Side-chain replacements in an antibody Fv against a bacterial macro domain-containing protein

The target was a bacterial macro domain-containing protein, with this sequence: MKYKIIQDDVFNHKDCYYAHCISRDYALGAGIAVEFNRRYNMKKILIELSKEKPETLKEKCIEVDNVFNLITKDRYWQIPSYKSLEESLIEMREKISENKNIKRLVMPKIGCGLDRLSWDKVEPMIKDIFKDLDIEIVVCYL

The starting Fv, with its heavy chain (HC) and light chain (LC) each numbered sequentially, was: VH: QVQLVQSGAEVKKPGASVKVSCKASGYIPNEIKFHWVRQAPGQGLEWMGYIKLDSGDTKYNEKFKGKATMTSDTSASTAYMELSSLRSDDTAVYYCARPLSVYTRALKYWGQGTTVTVSS VL: DIVMTQSPSTLSASVGDRVTITCKASQSIDDELAWYQQKPGKAPKLLISDASTLQSGVPSRFSGSGSGTEFTLTISSLQPDDFATYFCQQALTDSLTFGQGTKLEIK

Modelled complex:
């Protein structure tokens, strides 16, 4: 695994997969999730997918196009736990390990800011979960 | 995929010792606890203790202090449990198991079990 | 130690029945409860974590509820594959404790 953290916009990076955190209610009304919804029509796709494949309502990582939607809380107003974030990241790891074409994963400082988790705890968690995968992880902050 | 593979069945005489192994493969979180759980014939599940593979840190159920010794080999991703001074009531299936993550204590992954039979 | 008490010890039921198994903790464990299914000669299989969170690959006829000291496992419509022994486990502390088990038998 290659890892870097840089001051940049997530969307300046192309030919990659993205990851961001959302709630199970698919609100996508705050933070970077607004931008993923605007670019991908993500909320509508997630709702339609849950009707077509109801088992997705139990998943903690939902892949749409080149985006991993990490389900870290049930309602948009809640604060996630480190446990819920770790569980979603482990599911993302499993999806990445099954697809050798995924070489770059780009994300914000997930779990931080509005979600109130400490990057000092989240960063080591990410590094540990992906330590043995052949990918580059880029964390972007503004 | 995460997998726990245990050593094979053992038949021992009273007074002997036995060492059971549990080899982990797949993703192994740092600081994850590998638990040992025993099940005597026709009985329920009984927690024996845990070991962290990376540090060797242990915690024992008081009932098994002096009976069980847990060790690890970090380079082999293997946990061990040695039972000493075996008696007939040590006859049981011994499982290793671990949770999904360091934040949970529900045991997601289980080894197939190792049957230890103590008979004269 | 947190003592886990299951009831009933044995439950006889027919295919299609709705069955409920209960688990009581000697002190509050919030939602930190797991349910396991075990078939003869096999390792236990985790069905439910955090009292109500269904594990991947577990049929939707299984559900869990409760918090604090009282918890239930429900199978909405019993199938032949469901005849097994069920265990609860408190997941609050590192010194894990299991209920004594409930054997679910065909009537």
């Amino acid at each position: 695994m290659k890892y870097k953290i840089i001051q940049d916009d997530v969307f300046n990076h192309k030919d990659c997969y993205y990851a961001h955190c959302i709630s199970r209610d698919y609100a996508l009304g705050a933070g970077i999730a607004v931008e993923f919804n605007r670019r991908y029509n993500m909320k509508k796709i997630l709702i339609e997918l849950s009707k077509e494949k109801p088992e997705t309502l139990k998943e903690k990582c939902i892949e749409v196009d080149n985006v991993f939607n990490l389900i870290t809380k049930d309602r948009y107003w809640q604060i996630p736990s480190y446990k819920s974030l770790e569980e979603s990241l482990i599911e993302m790891r499993e999806k990445i390990s099954e697809n050798k074409n995924i070489k770059r994963l780009v994300m914000p400082k997930i779990g931080c800011g509005l979600d109130r988790l400490s990057w000092d705890k989240v960063e080591p968690m990410i590094k540990d979960i992906f330590k043995d995968l052949d990918i580059e992880i880029v964390v972007c902050y503004l | 995929q995460v997998q726990l593979v245990q050593s094979g069945a053992e038949v021992k005489k009273p007074g002997a010792s036995v060492k059971v192994s549990c080899k982990a493969s797949g993703y192994i979180p740092n600081e994850i606890k590998f638990h040992w759980v025993r099940q005597a014939p026709g009985q329920g599940l009984e927690w024996m203790g845990y070991i962290k593979l990376d540090s060797g840190d242990t915690k024992y159920n008081e009932k098994f202090k002096g009976k069980a010794t847990m060790t690890s080999d970090t380079s082999a991703s293997t946990a061990y449990m040695e039972l000493s001074s075996l008696r007939s009531d040590d006859t049981a299936v011994y499982y290793c198991a671990r949770p999904l993550s360091v934040y949970t204590r529900a045991l997601k992954y289980w080894g197939q079990g190792t049957t230890v039979t103590v008979s004269s | 130690d947190i003592v886990m008490t299951q009831s009933p010890s044995t439950l006889s039921a027919s295919v299609g029945d709705r069955v409920t198994i209960t688990c009581k903790a000697s002190q509050s464990i919030d939602d930190e409860l797991a349910w396991y299914q075990q078939k003869p000669g096999k390792a236990p299989k985790l069905l439910i974590s955090d009292a109500s969170t269904l594990q991947s690959g577990v049929p939707s006829r299984f559900s869990g509820s409760g918090s604090g000291t009282e918890f239930t496992l429900t199978i909405s419509s019993l199938q032949p594959d469901d005849f097994a022994t069920y265990f609860c486990q408190q997941a609050l502390t590192d010194s894990l404790t299991f209920g004594q088990g409930t054997k679910l038998e065909i009537k």

All structures and effects on binding described here were predicted by computer, and none was measured.

Variant 1. HC Y27E, in CDR-H1, was disfavored by the calculation relative to the starting design. The tyrosine had rested against target I90, R93 and I129 and formed a hydrogen bond with target D128. With glutamate, the complex could not be modelled reliably, so there were no new contacts to read. The replacement probably suffered from taking a ring away from the isoleucines and putting a negative charge near an aspartate. The starting design remained the running best.

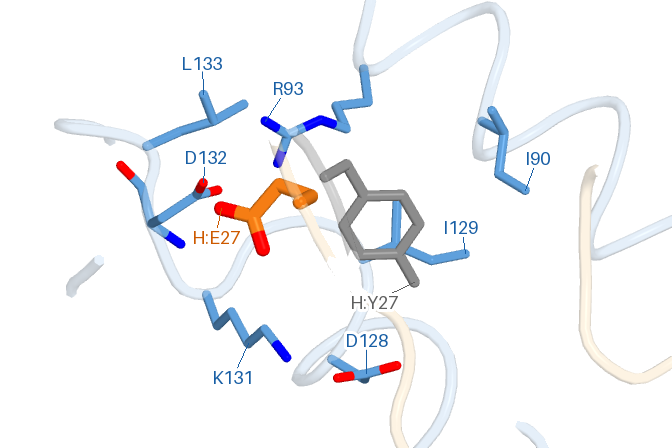
HC Y27E is laid onto the earlier design's pose, with the old side chain gray, the new one orange and target residues, including I90, R93, D128 and I129, blue. Throughout, dashed lines are the polar contacts of just the one model drawn; the discussion ignores those that don't recur across predictions.

Variant 2. The calculation favored HC Y27F, which became the running best. Phenylalanine lacks the tyrosine hydroxyl, and the hydrogen bond to target D128 disappeared along with the contact to I90, leaving the ring against R93, D128 and I129. In CDR-H3, HC V102 and Y103 gained backbone hydrogen bonds to target E86, and HC T104 came to rest on target K83. The ring seemed to be the useful part of the side chain. A hydroxyl must shed water to enter an interface, and here its bond may not have repaid that cost.

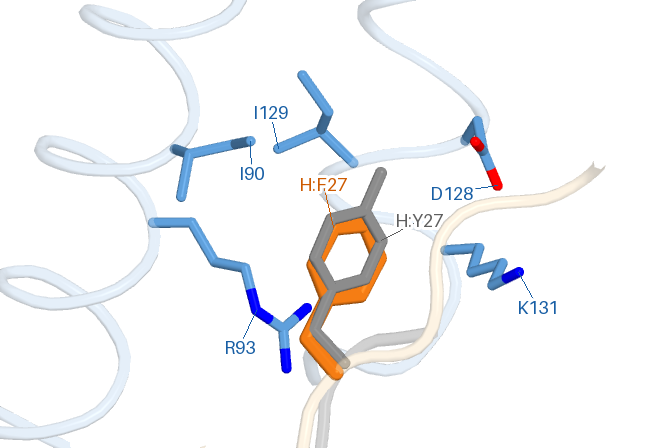
HC Y27F is shown with target I90, R93, D128, I129 and K131.

Variant 3. LC E32Q, in CDR-L1, made little difference to the calculation and was not kept. The glutamate had formed a salt bridge with target K83, whereas glutamine, similar in size but neutral, only grazed that lysine. The charge pair apparently added little, as is common when water competes for both partners.

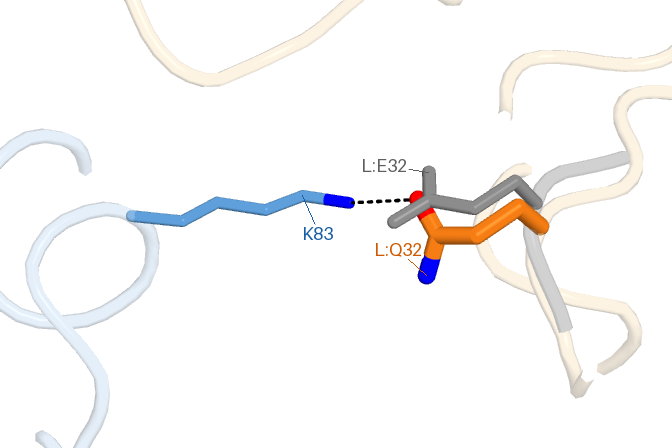
LC E32Q is shown beside target K83.

Variant 4. HC Y103H, in CDR-H3, was neither favored nor disfavored, so the running best kept its tyrosine. That residue lay against target Y82, K83, E86 and M125, with a backbone hydrogen bond to E86. The smaller histidine no longer reached M125, but held the other neighbors and formed a hydrogen bond to E86. Elsewhere, HC F27 gained contact with target I90, while HC V102 lost its backbone bond to target E86 and HC T104 left target K83. These gains and losses may have roughly cancelled.

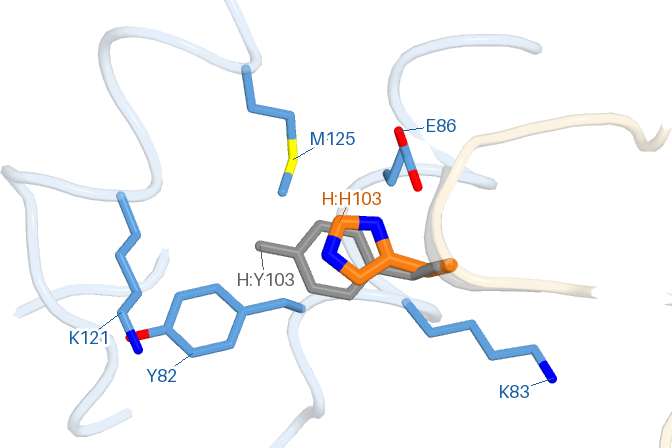
HC Y103H is shown among target Y82, K83, E86, K121 and M125.

Variant 5. The calculation strongly disfavored HC N30Q, in CDR-H1, and it was dropped. The asparagine had sat against target D128, bonding to it through the backbone and making further hydrogen bonds to D128 and K131. Glutamine carries the same amide on a chain one methylene longer, yet the variant had no dependable binding geometry. The longer, more flexible chain may have misplaced the amide, although no contacts were available to confirm this. A chemically conservative replacement was therefore not necessarily a mild one.

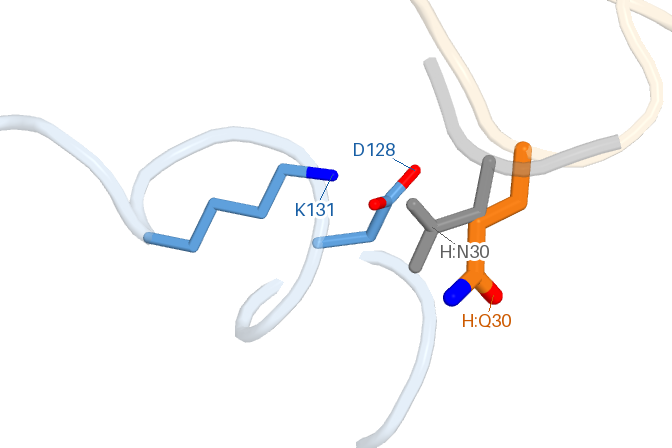
HC N30Q is shown with target D128 and K131.

Variant 6. With HC I28Q, also in CDR-H1, the result was essentially unchanged, and isoleucine stayed. Both residues made a backbone hydrogen bond to target K131. A main-chain bond can survive a change of side chain, which plausibly explained why a hydrophobic residue and a polar one served about equally well.

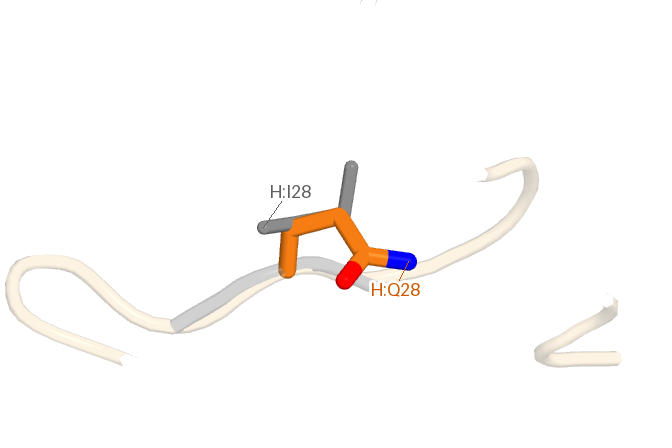
HC I28Q is shown with no target residue near enough to be drawn.

Variant 7. HC T104S, in CDR-H3, was favored by the calculation and joined HC Y27F in the running best. Threonine had pressed against target K83 and E87, while serine only brushed K83, E86 and E87. No new bond accounted for the gain. Serine keeps the hydroxyl but lacks the branching methyl group, so it may have eased crowding against this charged stretch of the target helix.

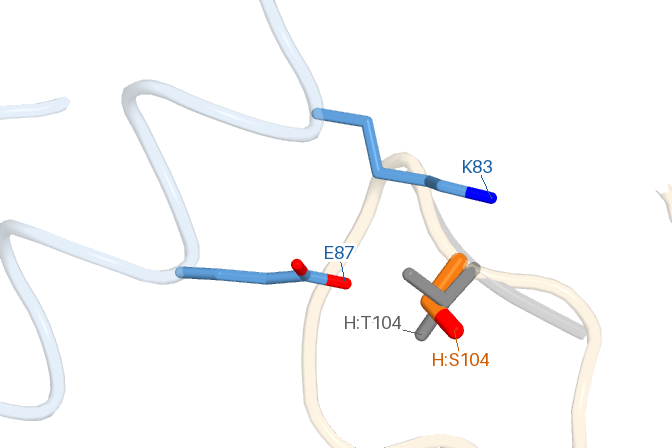
HC T104S is shown next to target K83 and E87.

Variant 8. HC F27N was heavily disfavored, and the running best stood. In that design, phenylalanine lay against target R93, D128, I129 and K131, whereas asparagine made only glancing contact with K131 and D132. The losses spread to other residues: HC I28 and N30 lost their hydrogen bonds to target K131, and HC L100 came away from target I90. This suggested that the ring helped seat the surrounding loops, a job that a small polar amide could not do.

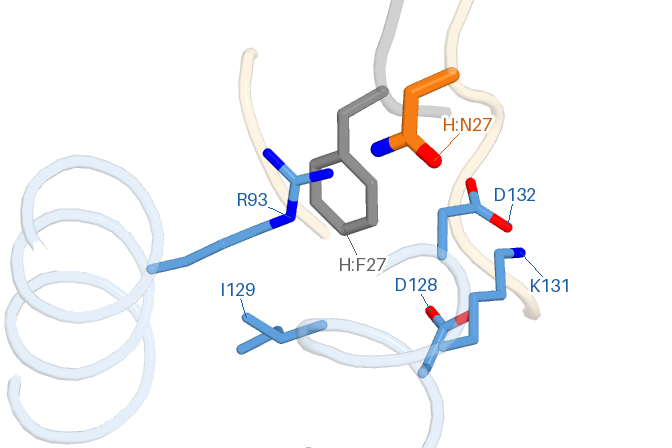
HC F27N is shown with target R93, D128, I129, K131 and D132.

Variant 9. The calculation disfavored HC F27Y, which restored the starting residue with HC S104 now present, and phenylalanine was retained. Tyrosine kept the contacts with target R93, D128 and I129, gave up K131, added I90 and regained its hydrogen bond to D128. HC L100 also picked up contact with target E87. The interface looked richer, so the contacts alone did not explain the outcome. It did agree with variant 2, and again pointed to a cost for accommodating the hydroxyl.

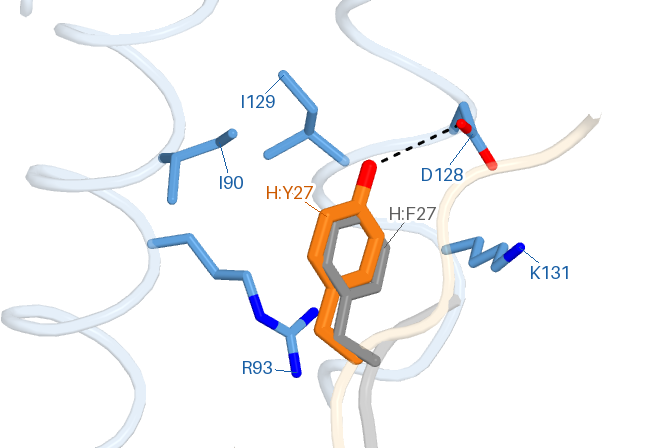
HC F27Y is shown among target I90, R93, D128, I129 and K131.

Variant 10. HC F27V was disfavored by a wide margin and was set aside. Where phenylalanine had spanned target R93, D128, I129 and K131, valine gave no trustworthy model of the complex. Valine is hydrophobic but short and branched, so nonpolar character alone appeared insufficient. Taken with glutamate, asparagine and tyrosine, it suggested that the site called for the reach and broad face of an aromatic ring.

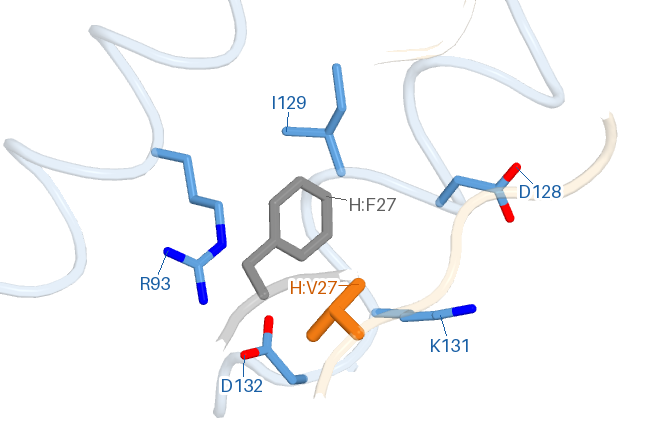
HC F27V is shown near target R93, D128, I129, K131 and D132.

Variant 11. The calculation strongly disfavored HC P29N, in CDR-H1, so proline stayed. It had made only slight contact with target D128 and K131, yet the asparagine variant could not be placed on the target with confidence. Such light contacts did not account for so large an effect. Proline restricts the backbone, and it may have held the loop in a shape that presented HC F27, I28 and N30 to the target.

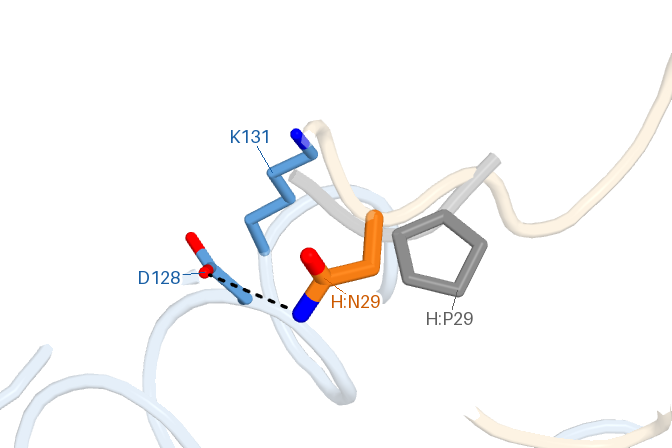
HC P29N is shown beside target D128 and K131.

Variant 12. HC S101G, in CDR-H3, was strongly favored by the calculation and was carried forward into the running best. Serine had leaned on target E86 and formed a hydrogen bond with it. Glycine lost that bond and only skimmed target E86 and I90, while HC F27 gained contact with target I90. Glycine takes up the least room and allows backbone angles that other residues resist, so it may have let the loop settle more comfortably against the helix. That fit was apparently worth more than the serine's bond.

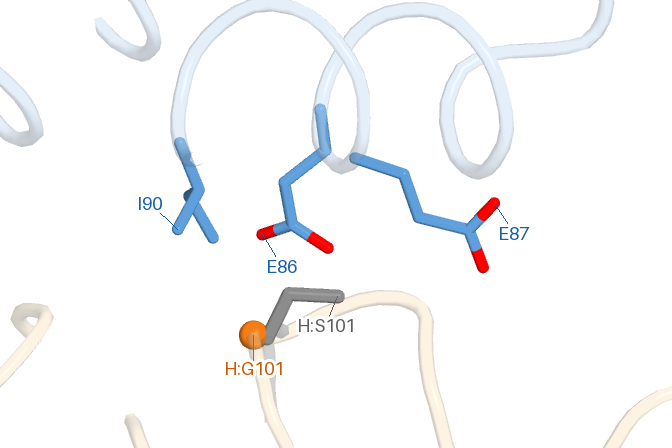
HC S101G is shown with target E86, E87 and I90.

Variant 13. The calculation was indifferent to LC L54D, in CDR-L2, and it was not adopted. Leucine had scarcely reached target K58, whereas aspartate lay against it and formed a salt bridge. The attraction may have been offset by the cost of stripping water from the charges and restraining a flexible lysine. Adding a salt bridge here mattered as little as removing one had in variant 3.

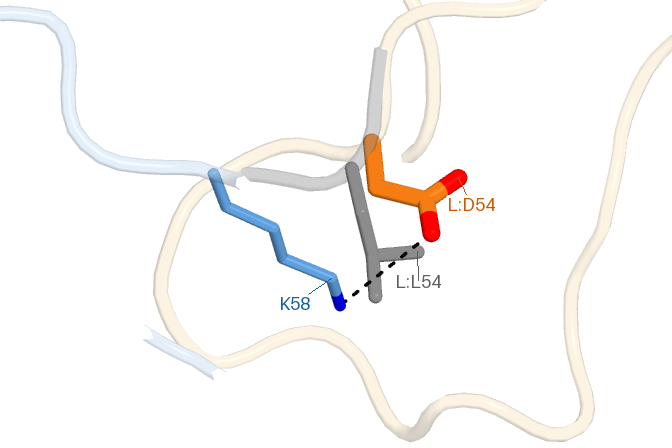
LC L54D is shown next to target K58.

Variant 14. HC N30Y came out about level with the running best, which kept its asparagine. Tyrosine preserved the backbone hydrogen bond to target D128, but lost the packing against D128 and the other hydrogen bonds to D128 and K131. Those side-chain interactions thus seemed dispensable, and their loss could not by itself explain variant 5. Nor could size, since tyrosine is larger than glutamine. The contacts left the difference between these replacements unexplained.

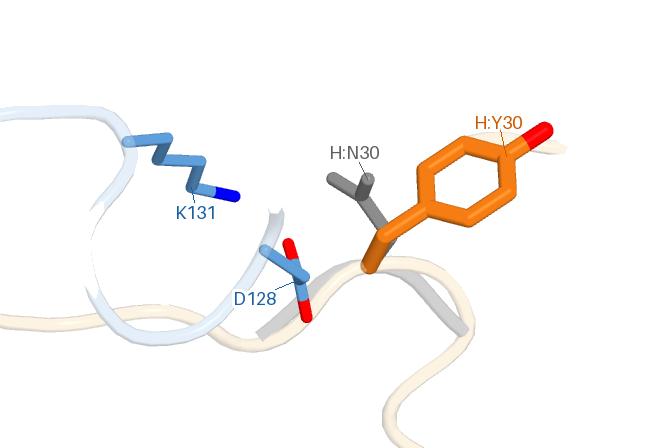
HC N30Y is shown with target D128 and K131.

The best design overall was HC Y27F+S101G+T104S, with LC unchanged. The calculation strongly favored it over the start, and its interface was predicted with confidence. Its sequence was: VH: QVQLVQSGAEVKKPGASVKVSCKASGFIPNEIKFHWVRQAPGQGLEWMGYIKLDSGDTKYNEKFKGKATMTSDTSASTAYMELSSLRSDDTAVYYCARPLGVYSRALKYWGQGTTVTVSS VL: DIVMTQSPSTLSASVGDRVTITCKASQSIDDELAWYQQKPGKAPKLLISDASTLQSGVPSRFSGSGSGTEFTLTISSLQPDDFATYFCQQALTDSLTFGQGTKLEIK

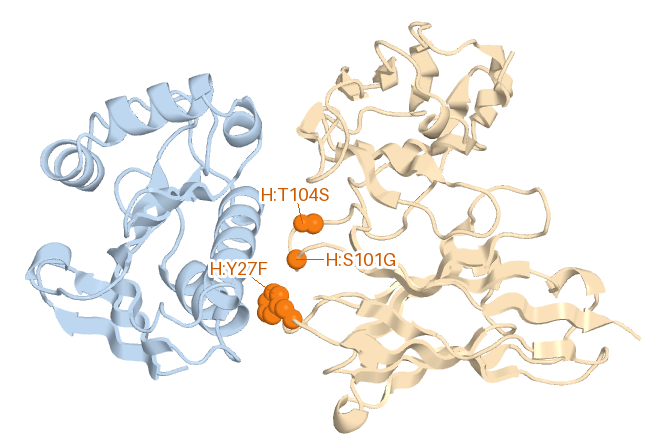
The whole final complex is shown with the target pale blue, the binder pale orange and the side chains that differ from the start as orange spheres.

In the predictions, this target was held mainly by CDR-H1 and CDR-H3. In CDR-H1, the calculation favored a nonpolar aromatic ring at HC 27, lying across target I90, R93, D128 and I129. Tyrosine was less suitable there, and glutamate, asparagine and valine were residues to avoid. HC 28 and 30 bonded through their backbones to target K131 and D128, respectively. HC 28 accepted isoleucine or glutamine, and HC 30 accepted asparagine or tyrosine but not glutamine. Between them, the predictions favored keeping HC P29, probably for loop shape.

In CDR-H3, HC L100 supplied a hydrophobic side chain against target E87 and I90, and the backbones of HC V102 and Y103 bonded to target E86, although L100 and V102 were never varied. At HC 103, a tyrosine or histidine ring served against target Y82, K83 and E86. The predictions favored small residues nearby, with glycine over serine at HC 101 and serine over threonine at HC 104. LC E32 and the untested LC D50 formed salt bridges with target K83, the latter close to the like charge of target E87, but the LC charge replacements that were tried had little effect. Overall, the predictions favored keeping the aromatic anchor and the proline in CDR-H1 and trimming CDR-H3 where it met the helix, rather than adding hydrogen bonds or salt bridges for their own sake.